Student: Which surface does this antibody Fv cover on its target, a putative zinc ribbon domain-containing protein?

The target sequence: MPKGPFCQSCGMPMEKDEHFGTNAEGAKNEEYCTYCYQKGNFTEPDITLDDMTKKVTQMMKQRNMPADTIDKVAKFIPMLKRWQS

The starting Fv, numbered sequentially along each chain: VH: QVQLVQSGAEVKKPGASVKVSCKGSGYTSPAFVIHWVRQAPGQRLEWIGEIFPPDGDTKYNQKFKGRVTLTVDISASTAYMELSSLRSEDTAVYYCARVGFDLFKPEVDEIWGQGTLVTVSS VL: DVVMTQSPLSLPVTPGEPASISCRSSQSLVDSDGITYLNWYLQKPGQSPQLLIYGASNRESGVPDRFSGSGSGTDFTLKISRVEAEDVGVYYCMQTLESTFTFGQGTKVEIK

The predicted pose of the binder on its target:
């Protein structure tokens, strides 16, 4: 799996410092975005892989992303670190 | 700001090949696809193909019938379009575009390179 | 391939006046989710294309509200409520429903 800079929970690219989540002590987390990870915790700790996939793909649909792109992203989310056992 | 920077203009003879580069960012991310588009003088924009950088999967406009190859060098953050068996009608400005999503914006995340003029003449 | 047809191909306008550009597709651009896969681009002289409108009617960030898109199925319209000098260039519609993605012929907007 390629390393960042993109979120290992939702796949969002992290191109600016404000995109990164934070560790428990407030320092930048290099693996997760601020939407998914704050102060050392996932913002939605109980969200399932299926629900995260639906959330991301629905946001892409709302932005009129091409259907084949949405399908590729949906197949990639399970491969992100958060969802690997 | 994120920018796509393309290689410089090229002059080629018929039958040669050209390889245009497109340096950018976010190419490791599954959130982006790289498109290639060209514009011959006085003509409309024409889609060439696309590549998904994480796995290298491609789609091509069949008009080019295997003359085009899209690749990405992830370590160099650079996408490439190679067009072989050049003809005079391939004279055009060639663009790359990065298209994707960004949860911090409500809109499409789309940026274009500056264009690369390829001239094919005998 | 989906054929995209624009009219007019040349549109001289007086500053401050409205402009309207038509785009027709050879097949419906609405998918089963009800989403419309039609974009509008402006290519200013000497520049790369820039996205103005996506999904037939949604303005991209930074695009002035004098630009609006509308349409359904196969017939689409881009309107500029009051043309300004910086609006000159060639406007393209593009379908993104089916790859091979295709563009209209372009409409050259210029100040007369």
């Amino acid at each position: 799996m390629p390393k960042g800079p993109f979120c290992q929970s939702c796949g969002m690219p992290m191109e600016k410092d404000e995109h990164f989540g934070t560790n428990a002590e407030g320092a930048k987390n290099e693996e997760y975005c601020t939407y998914c990870y704050q102060k050392g915790n996932f913002t939605e700790p109980d969200i399932t892989l299926d629900d995260m996939t639906k959330k991301v793909t629905q946001m892409m649909k709302q932005r009129n992303m091409p259907a084949d792109t949405i399908d590729k992203v949906a197949k990639f989310i399970p491969m992100l670190k958060r969802w690997q056992s | 700001q994120v920018q796509l920077v393309q290689s410089g203009a090229e002059v080629k003879k018929p039958g040669a090949s050209v390889k245009v580069s497109c340096k950018g960012s976010g190419y490791t991310s599954p959130a982006f696809v790289i498109h290639w588009v060209r514009q011959a003088p006085g003509q409309r924009l024409e889609w060439i193909g696309e590549i998904f950088p994480p796995d290298g999967d491609t789609k091509y406009n069949q008009k080019f019938k295997g003359r085009v190859t899209l690749t990405v060098d992830i370590s160099a953050s650079t996408a490439y379009m190679e067009l072989s068996s050049l003809r005079s009608e391939d004279t055009a400005v060639y663009y790359c575009a990065r298209v994707g999503f960004d949860l911090f914006k409500p809109e499409v995340d789309e940026i274009w390179g500056q264009g690369t003029l390829v001239t094919v003449s005998s | 391939d989906v054929v995209m047809t624009q009219s007019p191909l040349s549109l001289p306008v007086t500053p401050g006046e409205p402009a309207s550009i038509s785009c027709r597709s050879s097949q419906s651009l609405v998918d089963s989710d009800g989403i419309t896969y039609l974009n509008w681009y402006l290519q200013k002289p000497g520049q790369s294309p820039q996205l103005l409108i996506y999904g037939a009617s949604n303005r991209e960030s930074g695009v002035p509200d004098r630009f609006s898109g509308s349409g359904s199925g196969t017939d689409f319209t881009l309107k500029i409520s009051r043309v300004e000098a910086e609006d000159v260039g060639v406007y393209y519609c593009m379908q993104t429903l089916e790859s091979t993605f295709t563009f209209g012929q372009g409409t050259k907007v210029e100040i007369k």

Tutor: It covers the target's loop around M12, P13 and E15, and a largely helical stretch from M59 to F76 that mixes hydrophobic and charged side chains. All structures and binding outcomes here are computed, not measured.

Student: How do heavy-chain V33→L and F104→Y affect recognition of the target?

Tutor: Predicted recognition looks essentially the same, so the starting design remains the incumbent. Leucine rests on target T69 as valine does. Tyrosine keeps the ring's contacts with target M12, H19 and T34 and adds Y35, suggesting that both conservative mutations preserve the local fit.

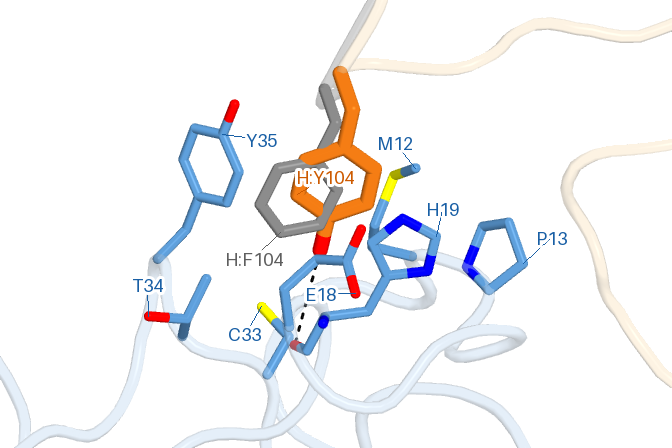
Heavy-chain F104→Y near target M12, H19, T34 and Y35, with the old side chain gray, the new orange and the target blue. Throughout, dashed lines are the polar contacts of just the one model drawn; the description keeps to bonds found in a majority of the models.

Student: Does a variant with heavy-chain S29→D and P106→N lose or gain affinity?

Tutor: It loses predicted affinity. The original serine and proline only graze target P13 and R63, respectively. The variant cannot be placed reliably, so contacts don't explain the loss.

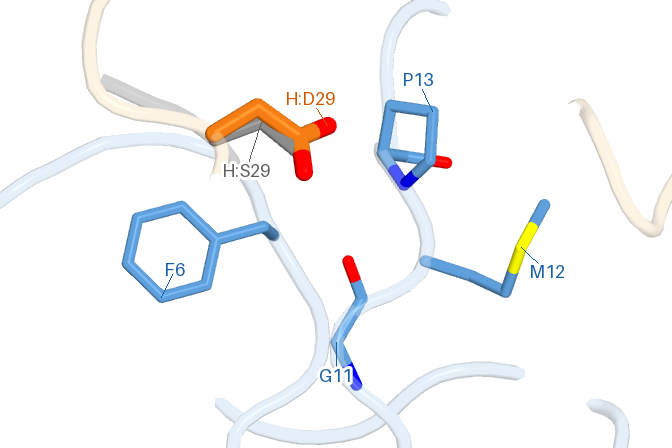
Heavy-chain S29→D near target F6, G11, M12 and P13.

Student: Assume heavy-chain D102→N and L103→W are introduced. Is binding predicted to drop?

Tutor: No, it's predicted to rise, and both are carried forward. Position 102 stays marginal at the interface. Tryptophan keeps leucine's contacts with target C10, M12 and M59 and also reaches Y35, K55 and V56. Its broad ring probably fills this hydrophobic patch better, though the trial doesn't separate the mutations.

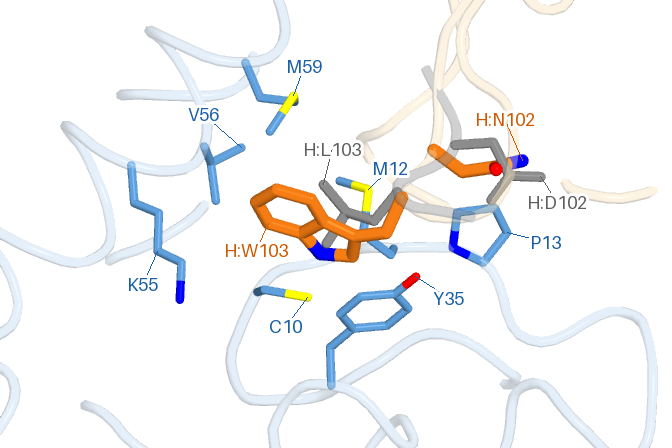
Heavy-chain L103→W and D102→N near target C10, M12, Y35 and V56.

Student: What do heavy-chain F104→P and P106→A do to recognition?

Tutor: Predicted recognition suffers badly. In the incumbent, the phenylalanine lies against target H19, T34 and Y35, and the proline's backbone hydrogen-bonds to target R63. The variant has no dependable pose, but relocating a proline could reshape this loop.

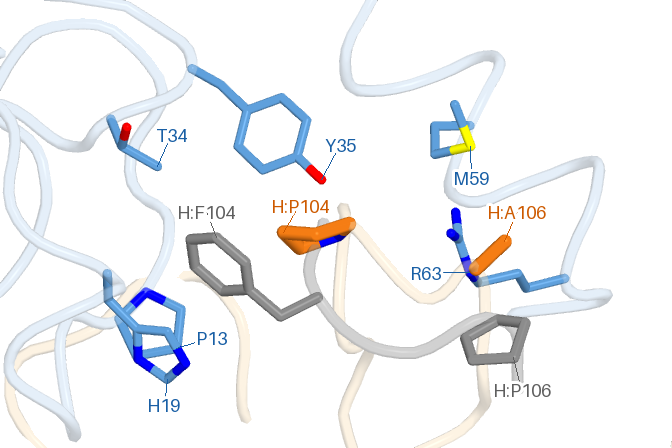
Heavy-chain F104→P and P106→A, overlaid on the earlier pose, near target H19, Y35 and R63.

Student: Is affinity gained or lost with heavy-chain P30→L and A31→G?

Tutor: Neither, by prediction, so the incumbent stays. Leucine gives up proline's contacts with target F6, G11 and F76, and glycine loses alanine's with P13. Heavy-chain F32 meanwhile picks up target F6, V73 and F76, which may compensate.

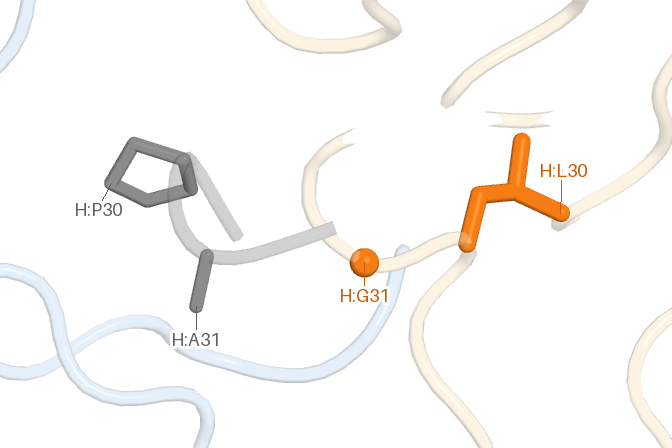
Heavy-chain P30→L and A31→G, with the old binder overlaid on the new pose and no target residue close enough to draw.

Student: Suppose heavy-chain P30→T and D57→L go in. Should binding drop?

Tutor: Yes, it's predicted to drop. The variant's placement is uncertain, but it lacks the proline that meets target F6, G11 and F76, and leucine cannot reproduce aspartate's salt bridge to target K72. Either could matter.

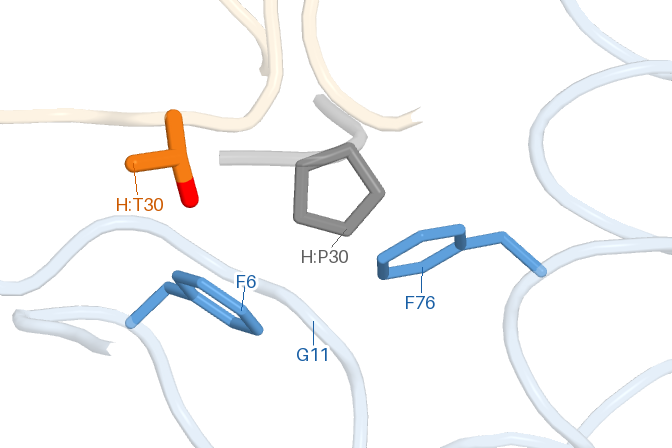
Heavy-chain P30→T, overlaid on the earlier pose, near target F6, G11 and F76.

Student: How does recognition respond to heavy-chain P106→A with light-chain D33→E?

Tutor: Predicted recognition improves, making this the incumbent. Alanine loses the backbone hydrogen bond to target R63 and just brushes M59, while the longer glutamate keeps the salt bridge to target K61. The binder shifts, bringing heavy-chain F32 onto target M60, M65 and T69. That packing may explain the gain, which neither mutation can claim alone.

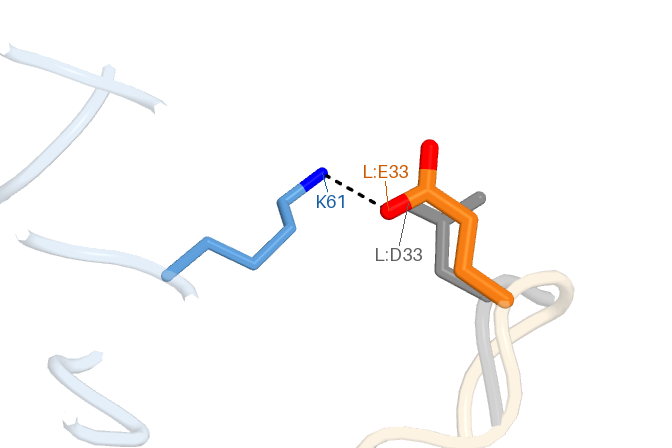
Light-chain D33→E beside target K61.

Student: Do heavy-chain F32→L and F52→P raise or lower affinity?

Tutor: They lower predicted affinity. The ring at 32 covers target M60, M65, T69 and V73, and the ring at 52 covers K72 and V73. Their smaller replacements hardly reach the target, the pose changes, and salt bridges to target K72 and E15 disappear. One or both rings probably help seat the binder.

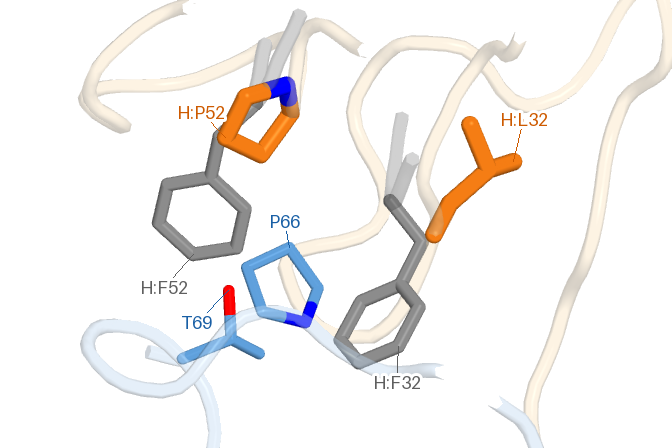
Heavy-chain F32→L and F52→P near target P66 and T69, with the old binder overlaid on the new pose.

Student: With heavy-chain A31→G alone, is binding expected to fall?

Tutor: No, it's expected to rise, and the mutation is kept. Both residues only skim target P13 and E15, with glycine also near F6, so the contacts don't explain it. Glycine may let the backbone settle more comfortably.

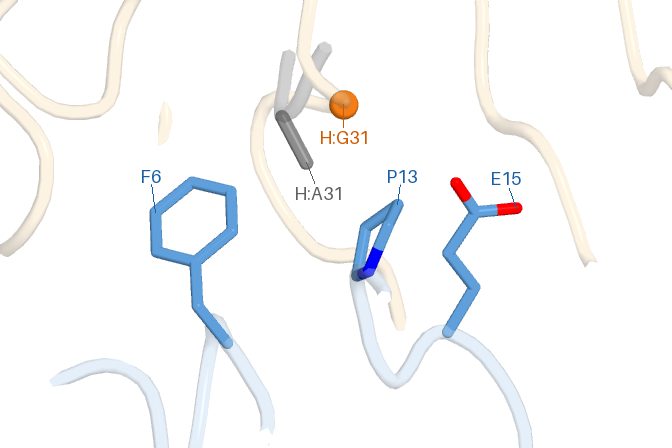
Heavy-chain A31→G near target F6, P13 and E15.

Student: What is the effect of heavy-chain S29→N and F104→M on recognition?

Tutor: Modelled recognition suffers greatly. As the binder moves, position 29 trades target E15 for P13, and position 104 trades C10, M12 and Y35 for H19 and T34. Heavy-chain N102 also loses its hydrogen bond to target Y35. Flexible methionine may brace the loop less well than a ring, though the other mutation could contribute.

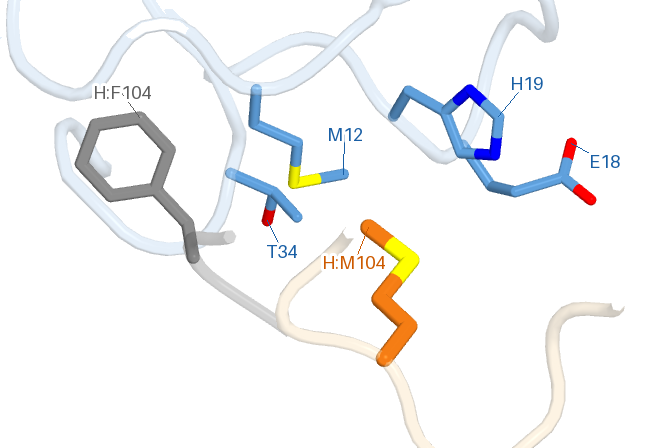
Heavy-chain F104→M near target M12, H19 and T34, with the old binder overlaid on the new pose.

Student: Does pairing heavy-chain Y27→L with F32→G gain or lose affinity?

Tutor: It loses predicted affinity. Leucine doesn't hold tyrosine's contacts with target E15 and K16. Glycine has no side chain to spread over target P13, M60, M65, T69 and V73, and retains just a glancing touch on V73. The pose shifts, plausibly because that support is gone.

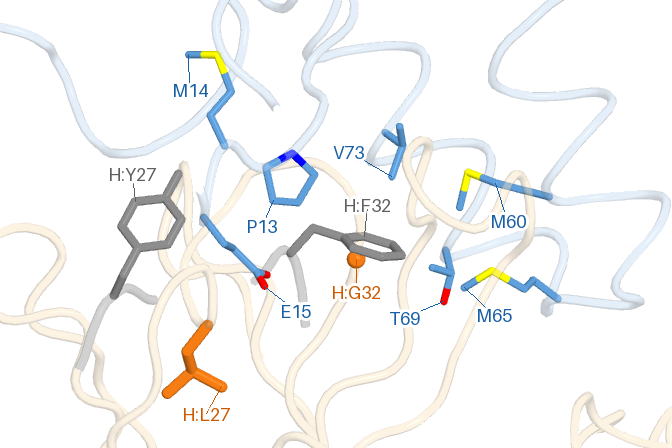
Heavy-chain F32→G and Y27→L near target E15, M60, M65 and V73.

Student: Assume heavy-chain W103→Y and light-chain T96→I are made. Does binding drop?

Tutor: Yes, it's predicted to drop sharply. In an altered pose, tyrosine keeps target C10, M12 and V56 and adds M59, but loses G11, P13, M60 and V73. Isoleucine sits more firmly on target P66 than threonine does. The smaller ring may be unable to span the patch, although its effect isn't isolated.

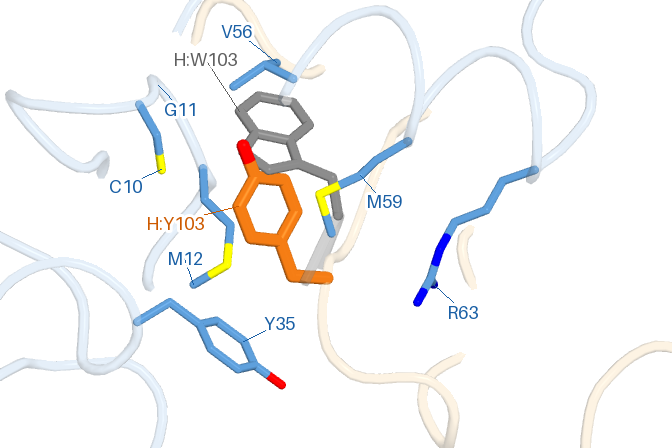
Heavy-chain W103→Y near target C10, M12, V56 and M59.

Student: How does heavy-chain V108→D change recognition?

Tutor: Predicted recognition suffers severely. Valine lies against target R63, whereas aspartate scarcely meets it and forms no salt bridge despite the opposite charge. Heavy-chain F32 also leaves target M60, M65 and T69. This spot seems to need nonpolar packing against the arginine more than a matching charge.

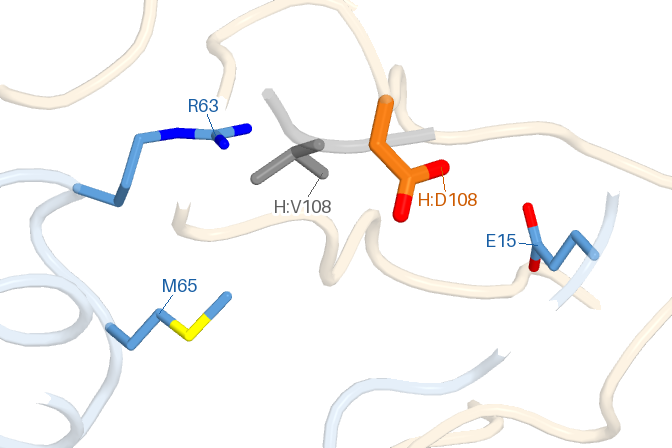
Heavy-chain V108→D near target E15, R63 and M65.

Student: Where does affinity go with light-chain I35→N and T96→I?

Tutor: Predicted affinity falls. Polar asparagine loosens isoleucine's hold on target K61 and N64, and heavy-chain F32 loses target M60 and M65. Position 96 again gains packing against target P66, apparently too little to compensate.

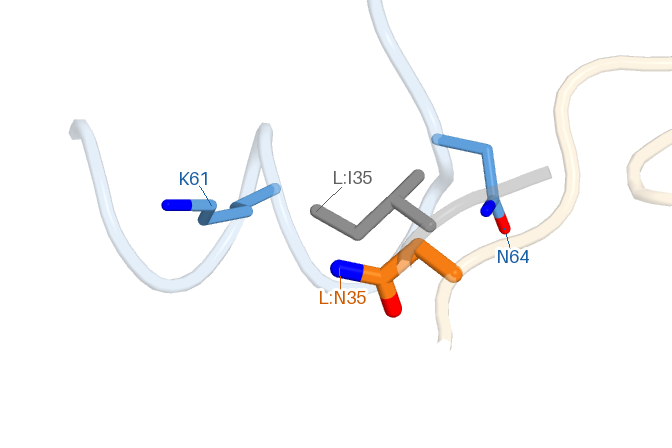
Light-chain I35→N near target K61 and N64.

Student: If heavy-chain F32→G comes with light-chain N58→Y, is binding predicted to drop?

Tutor: Yes, the predicted drop is large. Glycine abandons all of the ring's contacts, including target M60, M65 and V73, while position 58 only grazes target N64 with either residue. The uncovered hydrophobic patch is a likely cause, but tyrosine may play a part.

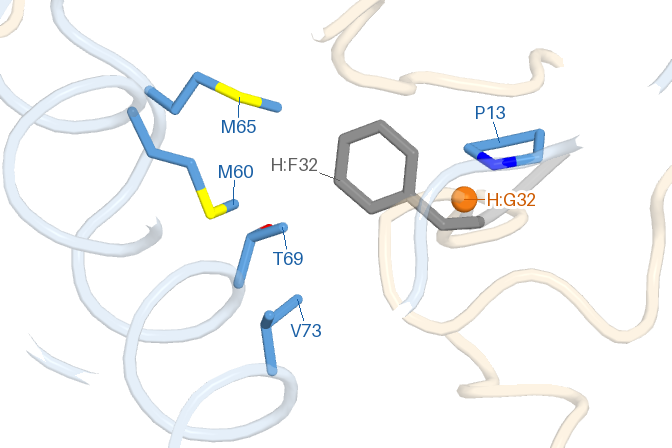
Heavy-chain F32→G near target P13, M60, M65 and V73.

Student: What happens to recognition with heavy-chain F104→P and light-chain E33→D?

Tutor: It suffers heavily in the prediction. Proline still meets target M12 and Y35 but loses C10, and aspartate preserves the salt bridge to target K61. The binder shifts, taking heavy-chain F32 off target M60 and M65. Both trials with proline at 104 fare poorly, suggesting loop distortion, though neither tests it alone.

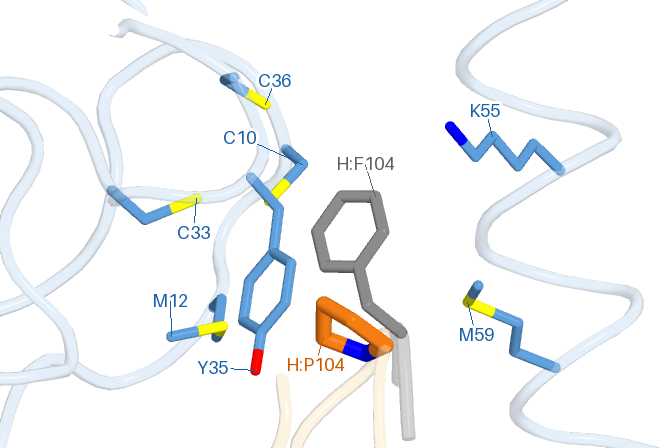
Heavy-chain F104→P near target C10, M12 and Y35.

Student: Does light-chain G55→Y gain or lose affinity against the incumbent?

Tutor: It loses a great deal of predicted affinity. Glycine hardly touches target N64, while tyrosine hydrogen-bonds to its backbone and presses against N64 and M65. Yet the pose moves: heavy-chain Y27 loses target E15, and heavy-chain F32 loses target M60 and M65. The added bulk seems to win local contacts at the expense of the overall fit.

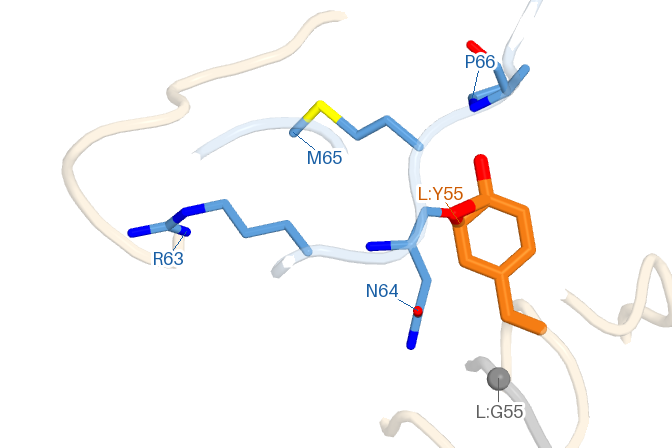
Light-chain G55→Y near target R63, N64, M65 and P66.

Student: Which design comes out best overall?

Tutor: The one carrying heavy-chain A31→G, D102→N, L103→W and P106→A with light-chain D33→E. It is predicted to bind far better than the start, and its interface is modelled with confidence.

Its sequence: VH: QVQLVQSGAEVKKPGASVKVSCKGSGYTSPGFVIHWVRQAPGQRLEWIGEIFPPDGDTKYNQKFKGRVTLTVDISASTAYMELSSLRSEDTAVYYCARVGFNWFKAEVDEIWGQGTLVTVSS VL: DVVMTQSPLSLPVTPGEPASISCRSSQSLVDSEGITYLNWYLQKPGQSPQLLIYGASNRESGVPDRFSGSGSGTDFTLKISRVEAEDVGVYYCMQTLESTFTFGQGTKVEIK

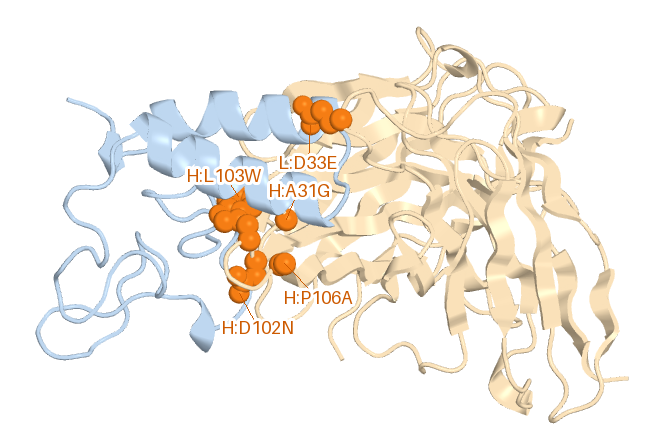
The final complex, with the target pale blue, the binder pale orange and side chains that differ from the start as orange spheres.

Student: So what does this target want from a binder?

Tutor: The predictions favor an aromatic heavy-chain core: W103 spanning target M12, V56 and M60, F32 on target M60, M65 and V73, and F104 on target C10, M12 and Y35, supported by heavy-chain F52 and F101. Evidence from mutating these rings comes from paired changes, so individual contributions remain inferred.

Around that core, the favored design has salt bridges from heavy-chain D57, K59 and R98 to target K72, D68 and E15, respectively, and from light-chain E33 and E60 to target K61 and R63. The predictions also favor nonpolar side chains at heavy-chain 108 and probably light-chain 35, and glycine at heavy-chain 31 and light-chain 55.

They argue against shrinking the core rings, proline at heavy-chain 104, aspartate at heavy-chain 108 and bulk at light-chain 55. An extra contact at the edge appears to be a poor trade when it pulls heavy-chain F32 off the target's methionines.